# Mutating a minibinder against ribosomal protein uL23

The target is large ribosomal subunit protein uL23 from Candidatus Paceibacterota.

Target sequence: MQTFAITKPVVTEKTYRLASSQNAYTFEVSTNVTKNQIKQAIEEIFSVTVVAVRTLMYQSRSKRVGKKRLLSQKTKKKRAVVTLKSGDSIDLFNLSSKEKSA

Starting binder: QRFLARLYFIFNTYVTERMEDDDEDYIRRQSRRLSRLFERLYRERRRREPNLSRDIIDINDRVLEAMRNPSTSLRTLLRLRREFERVIRRAQQ

The predicted pose of the binder on its target:
């Protein structure tokens, strides 16, 4: 179970349009996970079928937790764009349970 | 267990936002929104699975209370995240 691979959804106007036009959802993920691990995690968390995964590495600044002297530090982050099978969806704005009925 | 994975994802989204965002109004809105979503999913699963282990019940109750309070320290949230991860790993065995 790759439960911890997915850090958070990435919700912007661009990523929302990708979801509506291409059924493709964007997440920030752990830097050390593979595409297959991302696929497995998304399928587990959201009960969907993933047909494609694309990944991108990028650098961003993060704030320090606690009272550290360094206020900003470049960190490498990984983003995944996950395309779902037709008929499957994820509601990124509400993160609600859009499970297929049992 | 899939419900634990989704609950963890909701909680970790909140923890990550607390680490990365200083906007108090946004954080208060996210505390309210994500805690309500967590609570709805958690209560639904408790009704459907009355034999959930004590460890699962304990960690989810504590996480929900921590998410409801936007003043909960990040140190507390990080400790709860580690505890939640341990519970999930044990459930996978």
């Amino acid at each position: 179970m790759q439960t911890f691979a997915i850090t958070k959804p990435v919700v912007t106007e661009k990523t929302y349009r990708l979801a509506s036009s291409q059924n493709a959802y964007t997440f920030e993920v752990s830097t050390n996970v593979t595409k297959n691990q991302i696929k497995q995690a998304i399928e587990e968390i959201f009960s969907v079928t993933v047909v494609a995964v694309r990944t991108l590495m990028y650098q961003s600044r993060s704030k320090r937790v606690g009272k550290k002297r360094l206020l900003s530090q470049k960190t490498k982050k990984k983003r995944a764009v996950v395309t779902l099978k037709s008929g499957d969806s994820i509601d990124l704005f509400n993160l609600s349970s859009k499970e297929k009925s049992a | 267990q899939r419900f634990l994975a989704r609950l963890y994802f909701i909680f970790n989204t909140y923890v990550t936002e607390r680490m990365e965002d200083d906007d108090e109004d946004y954080i208060r809105r996210q505390s309210r929104r994500l805690s309500r979503l967590f609570e709805r999913l958690y209560r639904e699963r408790r009704r459907r699975e009355p034999n959930l282990s004590r460890d699962i019940i304990d960690i989810n109750d504590r996480v929900l209370e921590a998410m409801r309070n936007p003043s909960t320290s990040l140190r507390t949230l990080l400790r709860l995240r580690r505890e939640f991860e341990r519970v999930i790993r044990r459930a996978q065995q």

All structures here, and all effects of mutations on binding, are computed rather than measured.

## R40S

Binder R40, in helix 2, has no lasting contact with the target. What does serine do there?

The mutation is predicted to be harmless. S40 also makes no lasting contact, which probably explains why. The starting design remains the template, the best design so far, from which each variant is made.

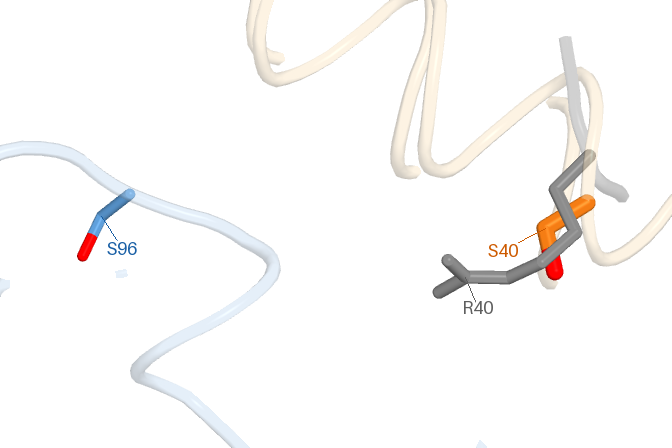
R40S with target S96, showing the old side chain in gray, the new one in orange and the target in blue. These views use one predicted model apiece and draw its polar contacts as dashes; the discussion ignores those that don't recur across predictions.

## F9Y

Binder F9, in helix 1, nestles among target I6, K8, P9, F27, I45 and F46. What if it gains a hydroxyl?

Predicted affinity is lower, so F9 stays. Y9 keeps most contacts but trades target K8 for L95. This largely nonpolar pocket may be a poor place to bury a polar group.

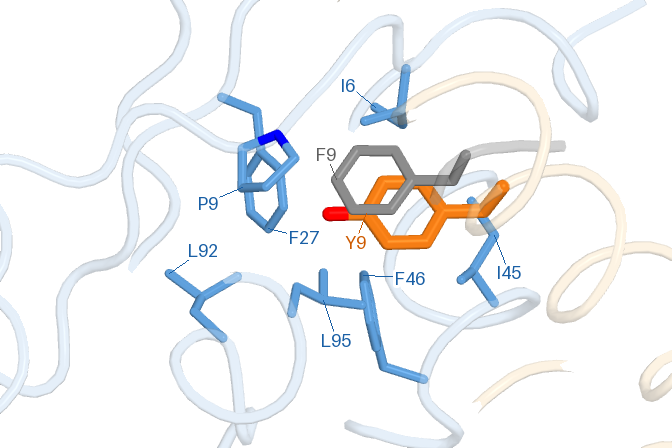
F9Y with target I6, P9, F27, I45, F46 and L95.

## R2N, R6K, S31R and R33I

Binder R2 touches target E44 and hydrogen-bonds to S47, while binder R6 bonds to the backbone of target I45. In helix 2, S31 has no steady partner and R33 grazes target N94. How do these mutations fare together?

They are predicted to stabilize the complex, and this variant becomes the template. N2 keeps the old contacts, K6 touches I45 without the hydrogen bond, and R31 stays free. I33 lies against target L95 and S96, while binder D22 loses its salt bridge to target K63. The new nonpolar packing may explain the gain, but no mutation is tested alone.

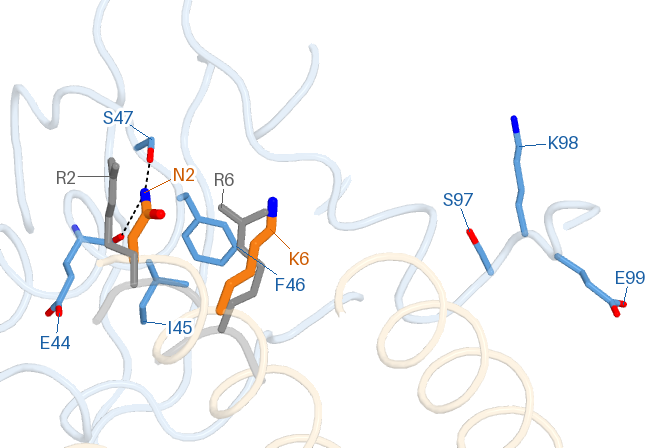
R6K and R2N with target E44, I45, F46 and S47.

## E17R

Binder E17, in helix 1, only brushes target K8. What follows from reversing its charge?

Predicted affinity is much lower. R17 grazes target P9 and the binder shifts, separating its A5 from target E44 and its T16 from target K8. Repulsion from K8 is a plausible cause.

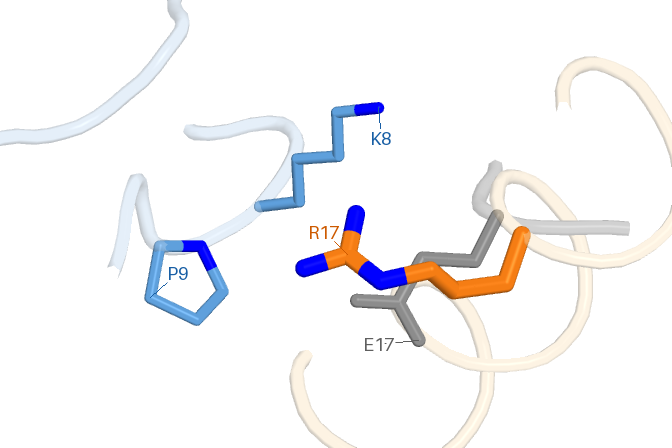
E17R with target K8 and P9.

## F9W

How does tryptophan fare in place of binder F9, in the pocket around target F27 and F46?

It is predicted to destabilize the complex greatly, and no reliable binding geometry emerges. The double ring may be too large for the pocket.

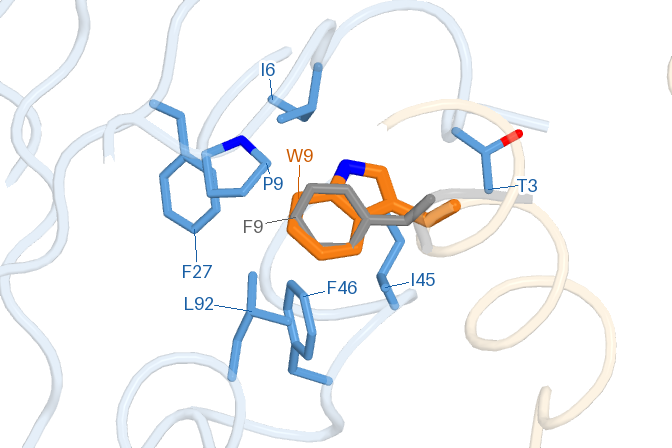
F9W with target I6, P9, F27, I45 and F46.

## F9P

What if proline replaces binder F9 in that same pocket?

This is predicted to be very harmful, leaving the binder's placement uncertain. Proline probably both empties the pocket and distorts helix 1.

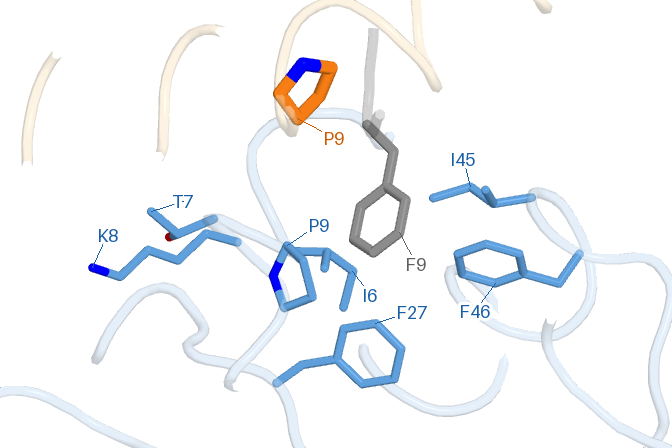
F9P with target I6, K8, P9, F27, I45 and F46.

## N2S

Binder N2, in the opening loop, touches target E44 and hydrogen-bonds to S47. What does serine change?

Predicted affinity is about the same, and the template keeps N2. S2 loses the hydrogen bond and only skims E44, suggesting that these contacts contribute little.

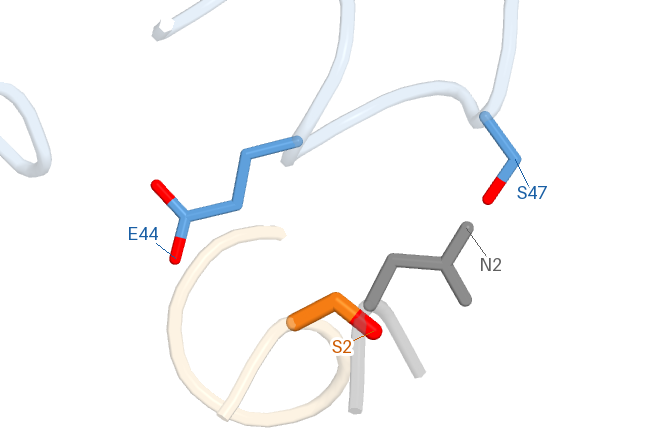
N2S with target E44 and S47.

## N2R, K6R, D55E and Q92R

Binder N2 meets target E44 and S47, K6 rests on target I45, and Q92 hydrogen-bonds to target T3. D55, in helix 3, has no steady partner. What is the effect of mutating them together?

The combination is predicted to be harmless but is not carried forward. R2 makes only glancing contacts, R6 bonds to the backbone of target I45 and F46, E55 stays free, and R92 keeps the T3 bond. Small gains and losses may cancel.

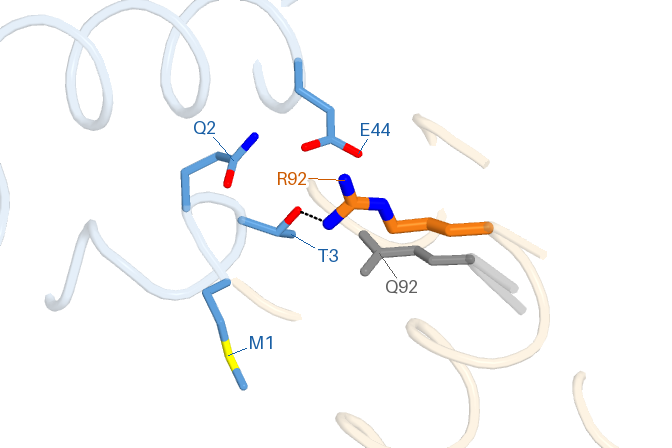
Q92R with target M1, Q2, T3 and E44.

## K6E, F9L, E17W and E85S

Binder K6 touches target I45, F9 fills the pocket, E17 brushes target K8, and E85 leans on target F4. How does the complex respond to these mutations?

They are predicted to destabilize it strongly, and the binder shifts. E6 touches target F46, W17 has no steady partner, and S85 still meets F4. L9 reaches only target I6, I45 and F46, so an underfilled pocket is one likely contributor.

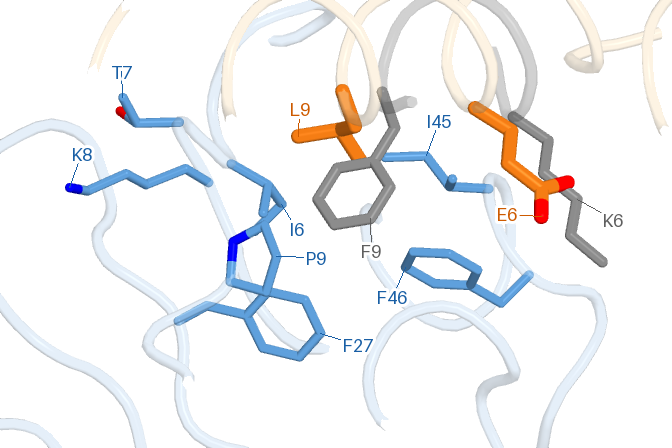
F9L and K6E with target I6, P9, F27, I45 and F46.

## Y8N, F9M, E20D and R36M

Beside binder F9, Y8 rests on target F4. Binder E20 forms salt bridges with target K8 and K77, and R36 has no lasting contact. What happens when all are replaced?

Predicted affinity is far lower, with no dependable arrangement of the complex. Losing aromatic packing and shortening the acidic side chain could both matter, but their effects cannot be separated.

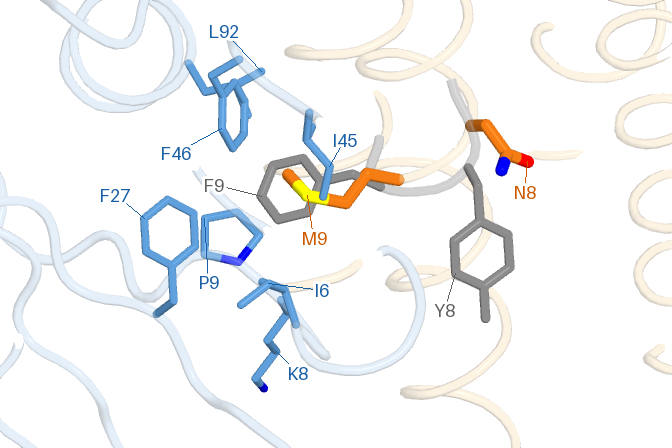
F9M and Y8N with target I6, K8, P9, F27, I45 and F46.

## E20V, Q30Y, R36V and Q92F

Binder E20 pairs with target K8 and K77, Q30 grazes target L95 and S96, R36 is free, and Q92 bonds to target T3. How do more hydrophobic residues fare here?

Together they are predicted to be very harmful, and the binder cannot be placed reliably. Valine cannot form the salt bridges, nor phenylalanine the side-chain hydrogen bond, and either loss may contribute.

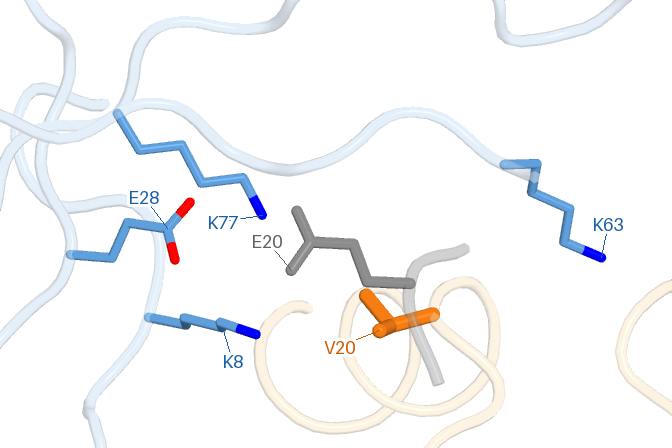
E20V with target K8, E28, K63 and K77.

## T13F

Binder T13, a helical turn from F9, lies against target K8 and P9. What does an aromatic ring do here?

Predicted affinity is essentially unchanged, so T13 stays. F13 also reaches target L95, and binder Y26 and Q30 gain contacts with target S97, while binder N2 loses its bond to target S47. There appears to be room for bulk, but no net reward.

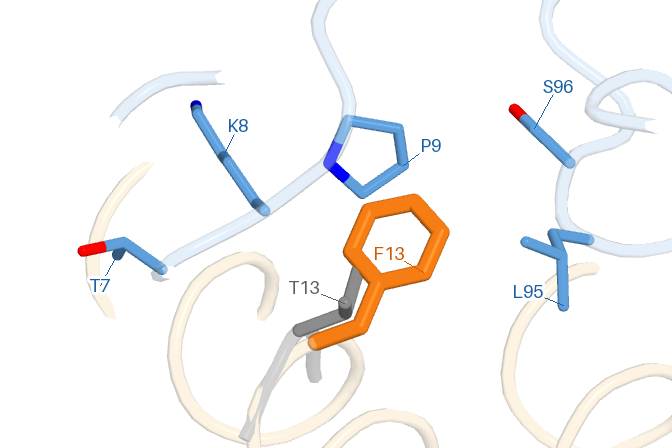
T13F with target K8, P9 and L95.

## I88E

Binder I88, in helix 4, sits against target T3 and F4. What if it becomes glutamate?

The mutation is predicted to destabilize the complex severely, leaving no trustworthy geometry. A carboxylate probably suits the nonpolar ring of F4 poorly, and may also disturb the binder's own packing.

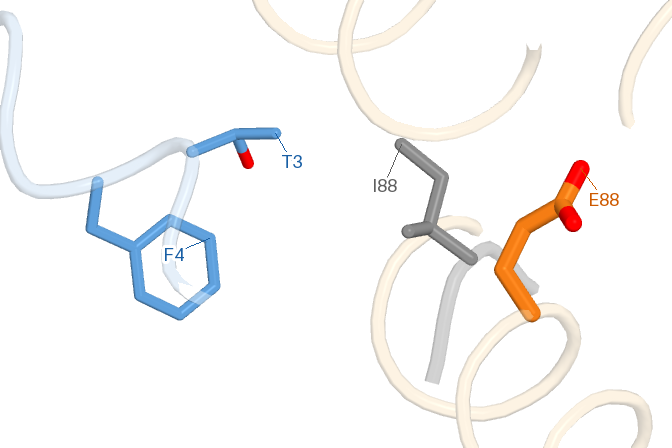
I88E with target T3 and F4.

## N2T, F9Y, N12T and R36N

Binder N2 meets target E44 and S47, F9 occupies the pocket, N12 hydrogen-bonds to the backbone of target T7, and R36 is free. How does this variant compare?

Its predicted affinity is much lower, and its contacts cannot be assigned. F9Y alone is milder on the earlier template, so the other mutations, perhaps N12T, may add to the cost.

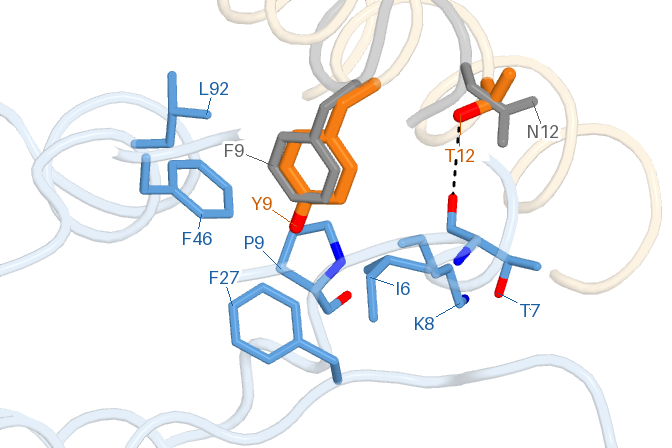
F9Y and N12T with target I6, T7, K8, P9, F27 and F46.

## F9M, L34D, I88L and R89K

Binder F9 fills the pocket, L34 touches target L95, and I88 and R89 both meet target F4. What do these mutations do together?

They are predicted to be very harmful, and no clear binding mode remains. Losing the ring at position 9 and putting a charge at nonpolar position 34 are plausible causes, though neither is isolated.

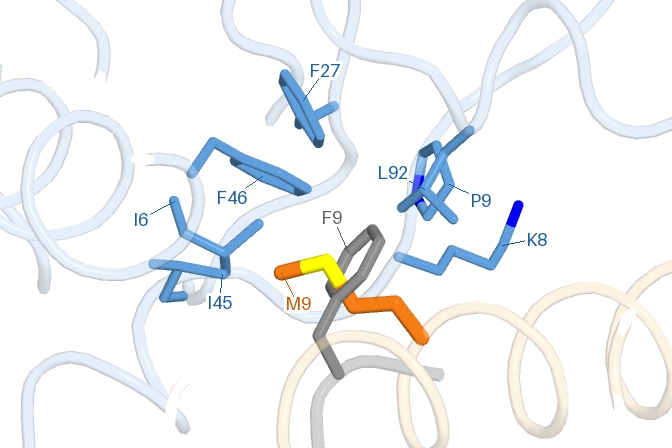
F9M with target I6, K8, P9, F27, I45 and F46.

## Q92K

Binder Q92, at the end of helix 4, hydrogen-bonds to target T3. What does lysine do there?

It is predicted to be helpful and joins the template. K92 keeps that bond, touches target M1 and forms a salt bridge with target E44. That pairing probably explains the gain. Positive charge alone may not suffice, since R92 forms no such bridge in the earlier neutral combination.

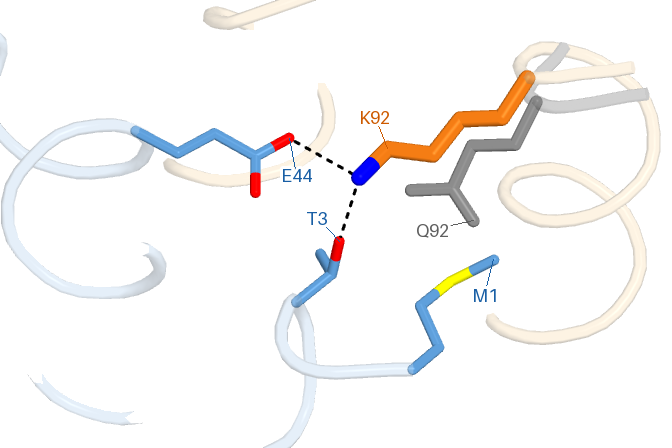
Q92K with target M1, T3 and E44.

## L37E

Binder L37, in helix 2, rests on target N94 and L95. What if it becomes glutamate?

Predicted affinity is higher, and the template takes E37, which touches only L95. Elsewhere, binder Q30 gains a hydrogen bond to the backbone of target S97, while binder D21 loses one to target K63. Helix 2 may settle better against this target loop, but E37's own contacts do not explain the gain.

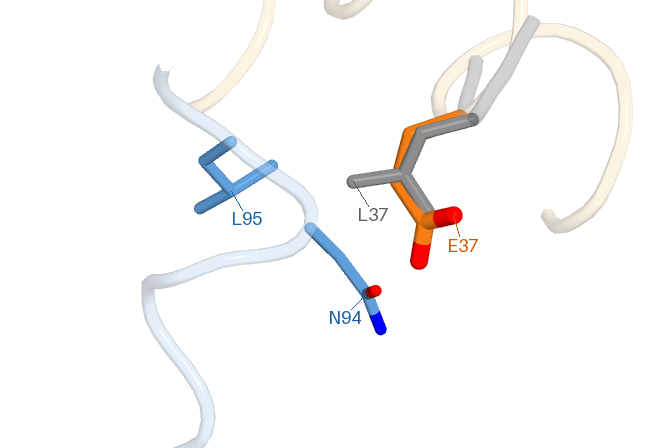
L37E with target N94 and L95.

## R2N, R6K, S31R, R33I, L37E and Q92K together

The best design carries these mutations. Its predicted affinity is much higher than the starting binder's, and its interface is modelled with confidence.

Final binder: QNFLAKLYFIFNTYVTERMEDDDEDYIRRQRRILSREFERLYRERRRREPNLSRDIIDINDRVLEAMRNPSTSLRTLLRLRREFERVIRRAKQ

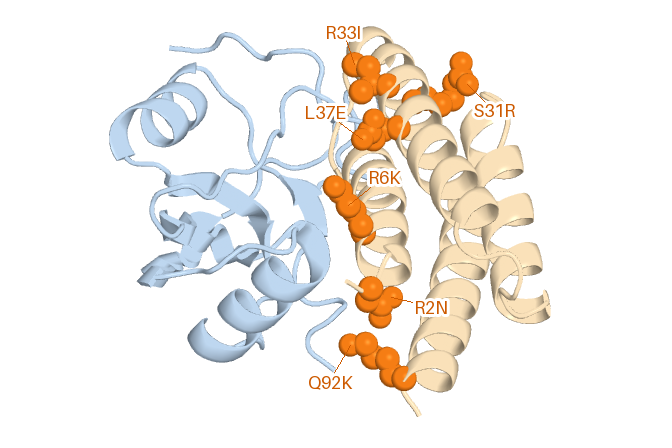
The final complex, with the target in pale blue, the binder in pale orange and the mutated side chains as orange spheres.

## What this target wants

The predictions favor phenylalanine at binder position 9, in the pocket lined by target I6, P9, F27, I45 and F46. Every variant that replaces it has lower predicted affinity. They also favor nonpolar I88 against target F4, accompanied by binder Y8, E85 and R89.

Around this core, the predictions favor complementary charge, notably binder K92 opposite target E44. Binder E20 pairs with target K8 and K77, though it is never mutated alone. Along helix 2, the favored design sets Q30, I33, L34 and E37 against the target's L95–S97 loop, with glutamate preferred to leucine at position 37.

Binder positions 2, 13 and 40 tolerate the single mutations tried. The predictions argue against changing the size or polarity of binder F9, placing an acidic residue at position 88, or putting arginine at position 17, near target K8.